Biochemist: The target is a putative pterin-4-alpha-carbinolamine dehydratase: MNNFKNQKCKPCSTKTPKMENSEIRKNLFLLNNWALNDSKDMIYKKFKFKNFSDSLNFVNLVGALAENEGHHPDISLGYGYCLIMIHTHAIKGLSLNDFILATKIDTINLD

The starting nanobody is: QVQLVEYGGGSVQAGGYLRLSCVASGSISRILYMGWYRQAPGKERELVASIVGDTSIKYADSVKGRFTISRDNAKNTVYLQMNSLKPEDTAVYYCAAYIRSGGIYFYWGQGTQVTVSS

Modelled complex:
Amino acid sequence: MNNFKNQKCKPCSTKTPKMENSEIRKNLFLLNNWALNDSKDMIYKKFKFKNFSDSLNFVNLVGALAENEGHHPDISLGYGYCLIMIHTHAIKGLSLNDFILATKIDTINLD
Amino acid sequence: QVQLVEYGGGSVQAGGYLRLSCVASGSISRILYMGWYRQAPGKERELVASIVGDTSIKYADSVKGRFTISRDNAKNTVYLQMNSLKPEDTAVYYCAAYIRSGGIYFYWGQGTQVTVSS
Repeated sequence: MNNFKNQKCKPCSTKTPKMENSEIRKNLFLLNNWALNDSKDMIYKKFKFKNFSDSLNFVNLVGALAENEGHHPDISLGYGYCLIMIHTHAIKGLSLNDFILATKIDTINLD
Repeated sequence: QVQLVEYGGGSVQAGGYLRLSCVASGSISRILYMGWYRQAPGKERELVASIVGDTSIKYADSVKGRFTISRDNAKNTVYLQMNSLKPEDTAVYYCAAYIRSGGIYFYWGQGTQVTVSS
């Protein structure tokens, strides 16, 4: 059973092993509408909002979450949307942290 | 309209403790973020502790091990338990929140004074 929301991101180094493709697919299946890029080193999701103000405030929330977890996404912000892109910079690939953060982002967006 | 009000400030001697609370009232669908900030005279306002959602918590290095943030969602309240207080903790303490109420909005409380004497 997926319990990412109760886990905390842990520091990674260049020696942290990249997640294997089979594990990526398992973890991605447990997420809500996150996609994997062609290079299989980043997961991403576009969030939609009524206006720019709501998008910007959501980005600031994701920022606060990322700071609390010590794991940070790339973010593209526009009117009524933001694109959240998560990867593990140190290994140029995916780690458990990427899935923990994705799950927590979904949790703060629940209505 | 949403309002944040801080309670529990006051004066204590060094080594003492205080418990602050921040009560959110008004038209609230969900509190997404709550944080405690402080501002000492002549200094910038700084983050003391925050909680995003229910489980993602951060503390400033200067208060780790001494301060604890918690929340009670049923009461729309966040707490800051402050133990082993030092004169350097003297400041006005503010709570702040991102709140879903139709959209997402950011609010500050008015602040409460904490004074720690030697």

How does it sit?

Structural biologist: Mostly against helices. The nanobody's Leu32, Tyr33, Val52, Tyr98 and Ile104 cover target Asn57, Phe58, Leu61, Ala64 and Leu65. Its CDR2 loop hydrogen-bonds to target Lys5, Asn68 and Glu69, and its Arg30 to the backbone of target Leu110. Numbering is sequential along each chain, with no antibody scheme. All structures and binding changes here are computed, and none is confirmed by measurement.

Biochemist: Mutations go into the best design so far, the template. What about lysine in place of Val52?

Structural biologist: Predicted affinity falls sharply. Valine rests on target Ala64 and Leu65, and lysine gives no reliable pose, probably because this greasy patch cannot accommodate a charge.

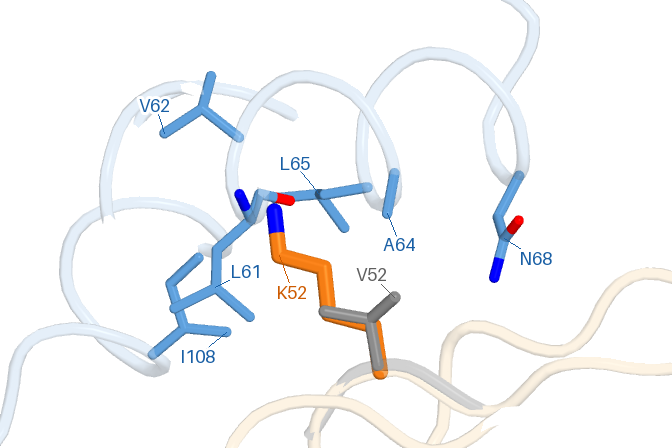
Lysine in place of Val52, overlaid on the template's pose near target Ala64 and Leu65, with the old side chain gray, the new orange and the target blue. The close-ups each come from a single predicted structure, whose polar contacts are dashed; a bond that most other predictions lack is treated as absent in the text.

Biochemist: Proline in place of Thr55, with tyrosine in place of Arg100?

Structural biologist: That scores far below the template. Thr55 bonded to the backbone of target Lys5, while Arg100 grazed the target's C-terminal tail. With no dependable pose, I can't separate their effects.

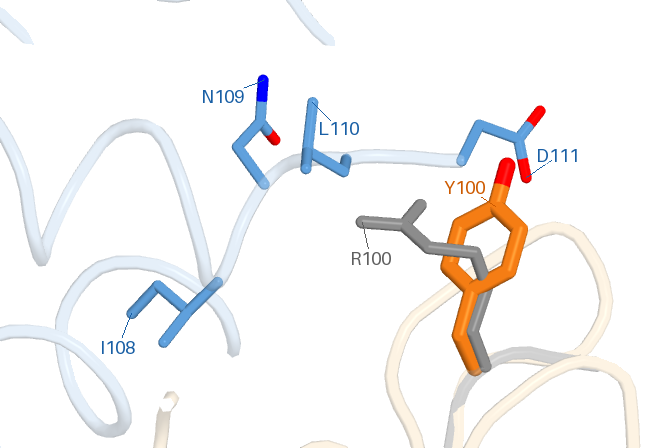
Tyrosine in place of Arg100, overlaid on the template's pose beside target Ile108 to Asp111.

Biochemist: Serine in place of Gly102, in CDR3?

Structural biologist: It is predicted to be neutral. Glycine only brushed target Lys50, whereas serine's backbone bonds to it. The nanobody's Ser50 and Thr55 lose hydrogen bonds, perhaps cancelling the gain. The template stays.

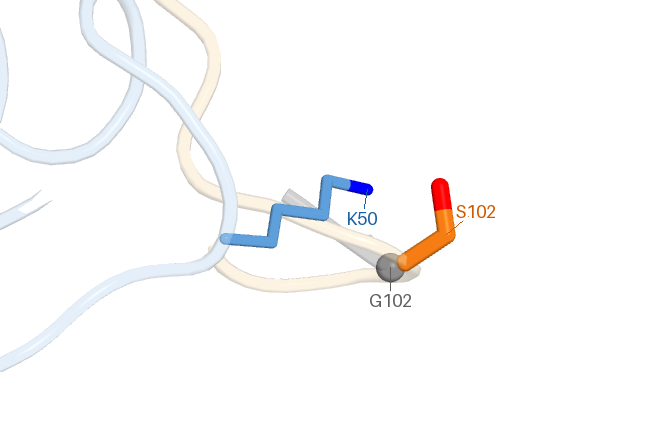
Serine in place of Gly102, with target Lys50.

Biochemist: Arginine in place of Leu32, and tyrosine in place of Val52?

Structural biologist: The design is predicted to bind far worse. The original pair covered target Leu61, Ala64 and Leu65, and now no convincing pose emerges. Either charge or bulk could disrupt that hydrophobic packing.

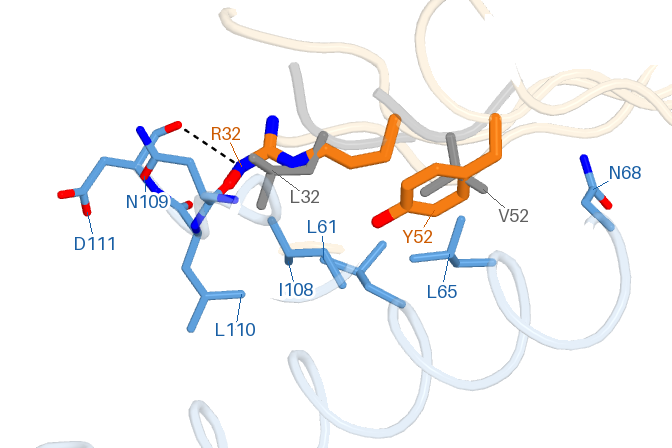
Arginine in place of Leu32 and tyrosine in place of Val52, with target Leu61, Leu65 and Asn68.

Biochemist: Tyrosine in place of Ile57, plus valine in place of Ile104?

Structural biologist: Predicted affinity falls. Position 57 gains a backbone bond to target Lys8, but valine only packs on target Asn57, losing isoleucine's backbone bond there and its reach to Phe58 and Leu61. I suspect the shorter side chain, though it isn't tested alone.

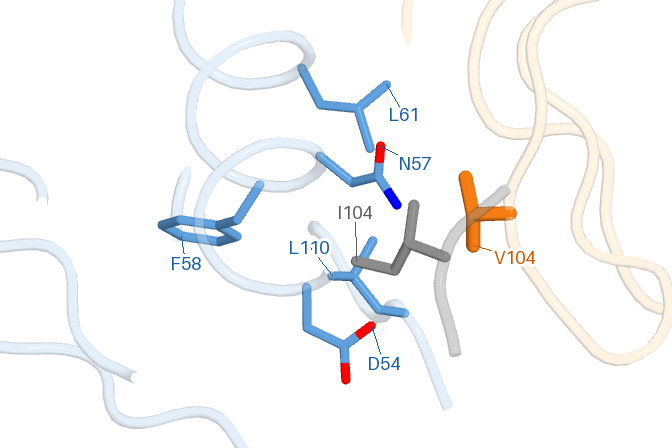
Valine in place of Ile104, with target Asn57, Phe58 and Leu61.

Biochemist: Lysine in place of Gly53, again with tyrosine in place of Ile57?

Structural biologist: This pair is predicted to be strongly deleterious. The originals skimmed target Ile108 and Asn68, respectively. The previous design held a pose with this tyrosine and this one doesn't, which casts suspicion on lysine beside hydrophobic Ile108.

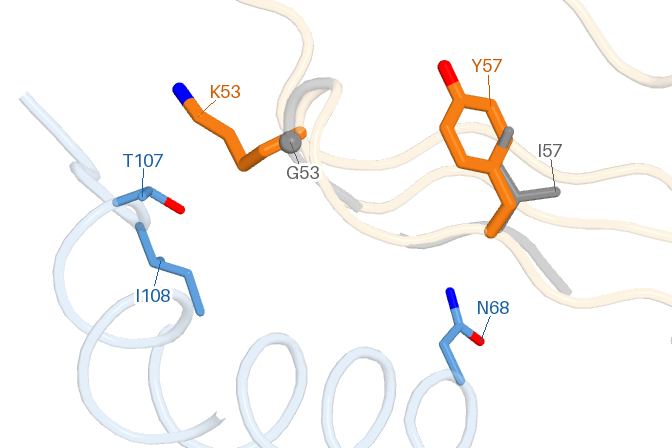
Lysine in place of Gly53 and tyrosine in place of Ile57, with target Asn68, Thr107 and Ile108.

Biochemist: Valine in place of Lys58?

Structural biologist: It scores below the template. Valine still touches target Asn68 but cannot keep lysine's salt bridge to target Glu67, the likely cost.

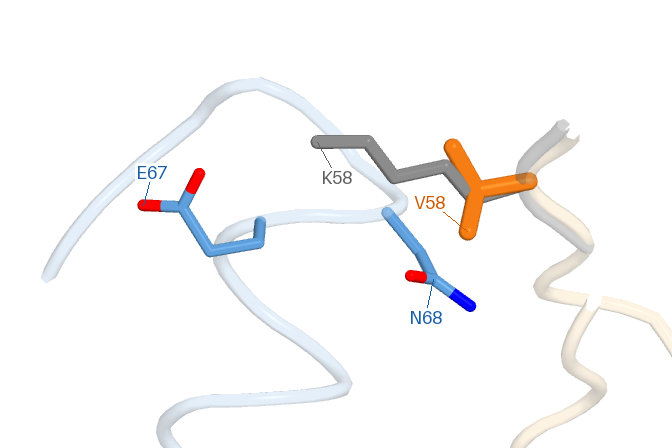
Valine in place of Lys58, with target Glu67 and Asn68.

Biochemist: Isoleucine in place of Val52, and valine in place of Gly53?

Structural biologist: Predicted affinity rises, making this the template. Isoleucine keeps target Ala64 and Leu65 and also reaches Ile108. Valine lies against target Thr107 and Ile108, where glycine hardly made contact. Together they seem to fill hydrophobic space, outweighing hydrogen bonds lost from the nanobody's Ser50 and Thr55.

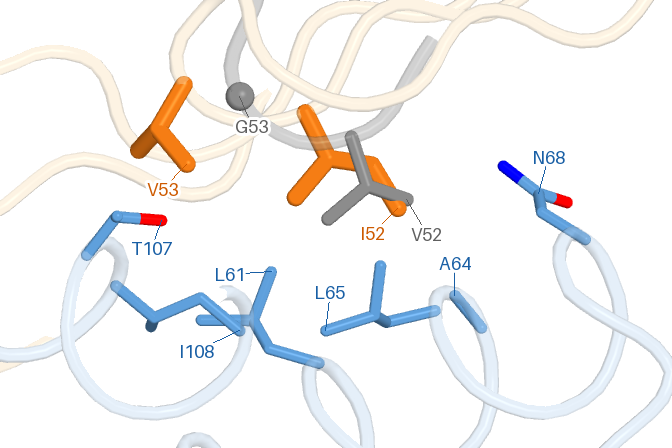
Isoleucine in place of Val52 and valine in place of Gly53, with target Ala64, Leu65, Thr107 and Ile108.

Biochemist: Valine in place of Thr55, with arginine in place of Ser101?

Structural biologist: That is predicted to bind better, and both carry forward. Threonine had become marginal, but valine nestles against target Lys5, Lys104 and Thr107, its backbone bonding to Lys104. The nanobody's Asp54 gains a salt bridge to target Lys5. Neither residue at 101 makes lasting contact, so valine seems the likelier contributor, perhaps suiting the lysines' hydrocarbon stems.

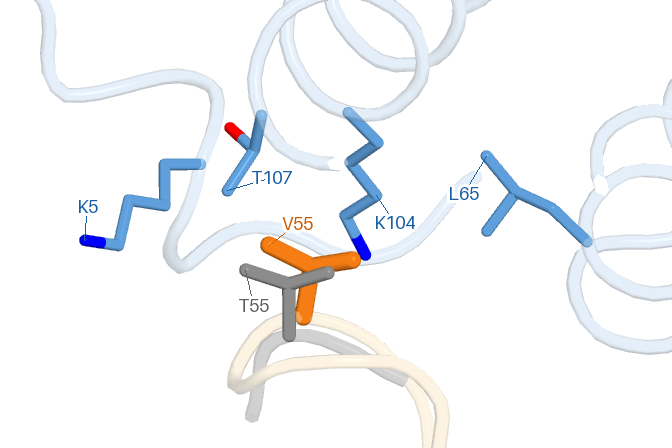
Valine in place of Thr55, with target Lys5, Lys104 and Thr107.

Biochemist: Threonine in place of Tyr98, and serine in place of Ile104?

Structural biologist: Predicted affinity falls steeply, with no trustworthy pose. The originals covered target Asn57, Phe58 and Leu61, and small polar replacements presumably leave that surface bare.

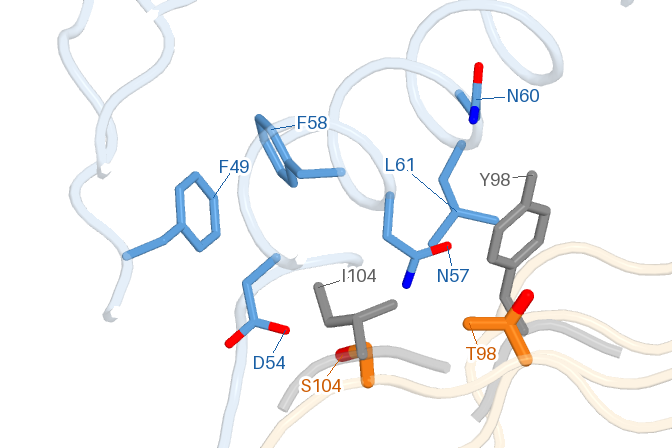
Threonine in place of Tyr98 and serine in place of Ile104, with target Asn57, Phe58 and Leu61.

Biochemist: Aspartate in place of Gly103?

Structural biologist: It is predicted to be highly deleterious. Glycine lay lightly beside target Lys50 and Asp54. Aspartate forms a salt bridge with the former but presses against the latter, and repulsion probably dominates.

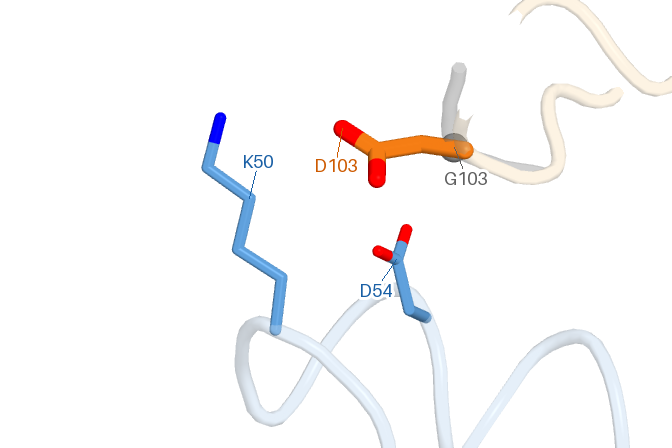
Aspartate in place of Gly103, with target Lys50 and Asp54.

Biochemist: Tyrosine in place of both Val55 and Ile104?

Structural biologist: The design scores far below the template. Tyr104 adds contacts with target Phe49, Ile108 and Asn109. However, Tyr55 loses valine's packing on target Lys5 and backbone bond to target Lys104, while the nanobody's Asp54 loses its salt bridge and Ile52 leaves target Ile108. The rings may be too bulky for CDR2 to stay seated.

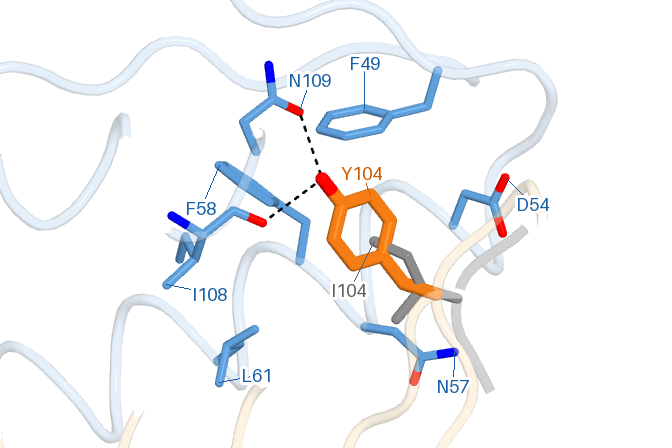
Tyrosine in place of Ile104, with target Phe49, Phe58, Ile108 and Asn109.

Biochemist: Tryptophan in place of Arg100?

Structural biologist: It is predicted to bind worse. Arginine's hydrogen bond to target Asn109 gives way to packing on target Leu110, and the nanobody's Arg30 loses its bond to that leucine's backbone. The tail apparently prefers polar partners to extra packing.

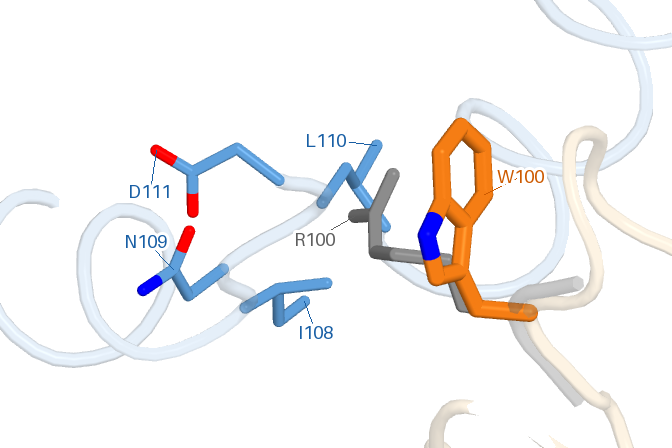
Tryptophan in place of Arg100, with target Asn109, Leu110 and Asp111.

Biochemist: Glutamine in place of Ile57, and aspartate in place of Arg100?

Structural biologist: Predicted affinity falls. Glutamine, like isoleucine, scarcely meets target Asn68. Aspartate loses the bond to target Asn109 and brings negative charge near target Asp111, making it the more plausible cause.

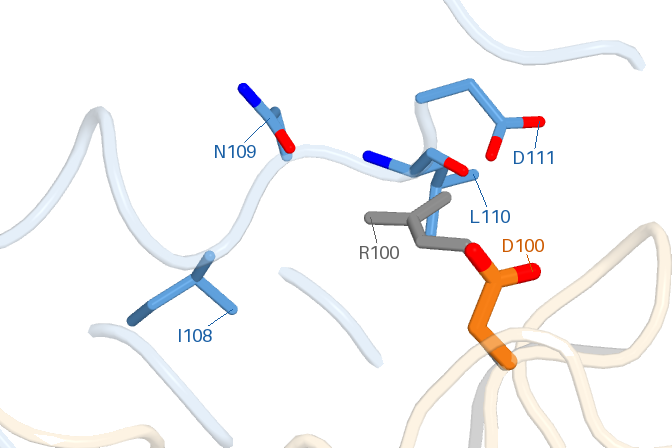
Aspartate in place of Arg100, with target Asn109, Leu110 and Asp111.

Biochemist: Lysine in place of Tyr98, with alanine in place of Gly102?

Structural biologist: That is predicted to bind much worse, and its pose is uncertain. Serine was tolerated at 102, near target Lys50, so I suspect the loss of the ring against target Asn57 and Leu61.

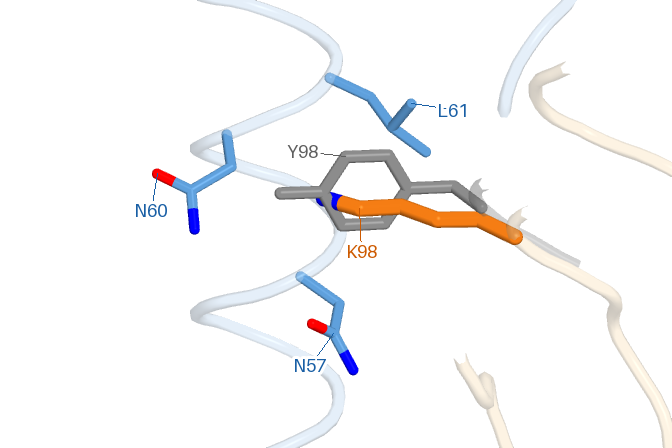
Lysine in place of Tyr98, with target Asn57, Asn60 and Leu61.

Biochemist: Asparagine in place of Ser50?

Structural biologist: It is predicted to be beneficial and joins the template. Serine had drifted to a faint contact with target Asn68, and the longer amide restores a hydrogen bond, probably through better reach. The nanobody's Tyr33 also regains target Ala64.

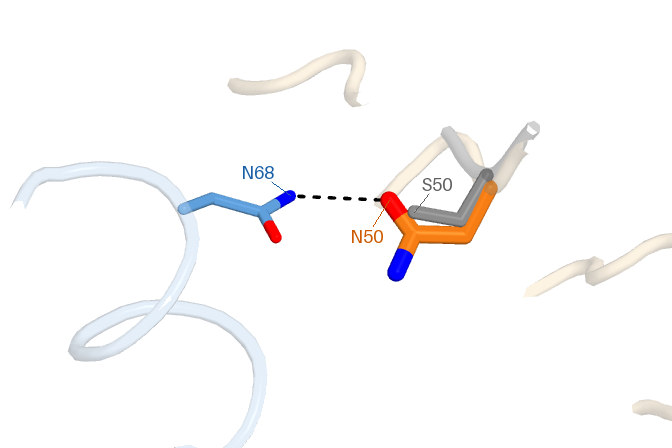
Asparagine in place of Ser50, with target Asn68.

Biochemist: Glycine in place of Arg30, and asparagine in place of Ile52?

Structural biologist: This scores far below the template, without a credible pose. Glycine cannot replace arginine's bonds to the backbone of target Thr107 and Leu110, and asparagine puts a polar group where isoleucine met target Ala64, Leu65 and Ile108. Either could be responsible.

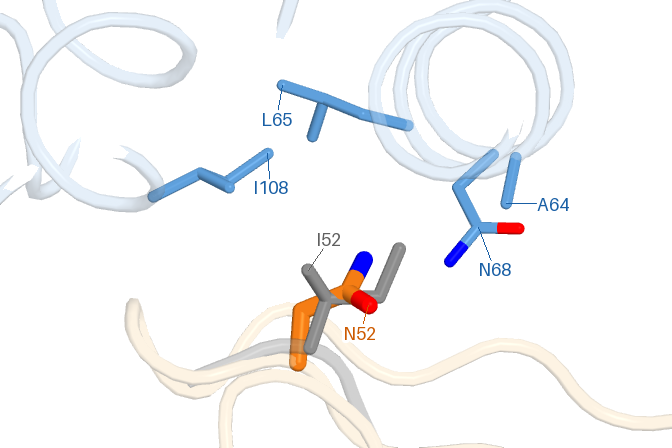
Asparagine in place of Ile52, overlaid on the template's pose near target Ala64, Leu65 and Ile108.

Biochemist: Which design is best overall?

Structural biologist: The one carrying Asn50, Ile52, Val53, Val55 and Arg101. It has a confidently modelled interface and is predicted to bind far better than the start: QVQLVEYGGGSVQAGGYLRLSCVASGSISRILYMGWYRQAPGKERELVANIIVDVSIKYADSVKGRFTISRDNAKNTVYLQMNSLKPEDTAVYYCAAYIRRGGIYFYWGQGTQVTVSS

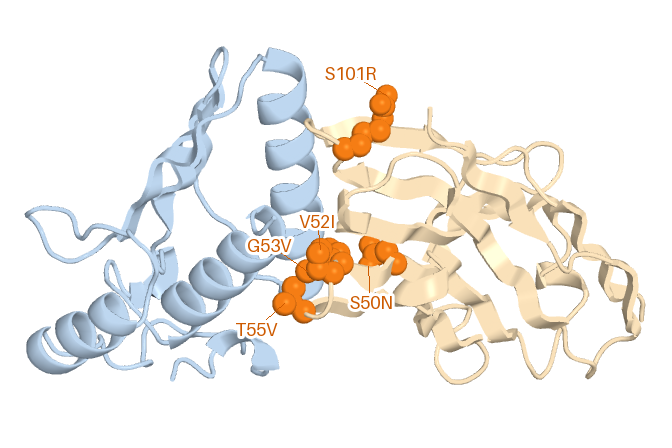
The final complex, with the target pale blue, the nanobody pale orange and side chains that differ from the start as orange spheres.

Biochemist: So what does this target want?

Structural biologist: The predictions favor branched hydrophobic side chains at nanobody positions 52, 53 and 55, covering target Ala64, Leu65, Lys104, Thr107 and Ile108. They favor keeping Leu32, Tyr33, Tyr98 and Ile104 over target Asn57, Phe58 and Leu61, though much of this evidence comes from paired mutations.

Around that core they favor polar partners. The nanobody's Asn50 and Ser56 bond to target Asn68, its Asp54 pairs with target Lys5, and its Arg30 holds the backbone of target Thr107 and Leu110. Its Arg100 ends up paired with target Asp111. Lysine is preferred to valine at 58, although its salt bridge is absent from the final model.

The predictions discourage charged or small polar residues in the core, large rings at nanobody positions 52, 55 and 100, and acids near target Asp54 or Asp111.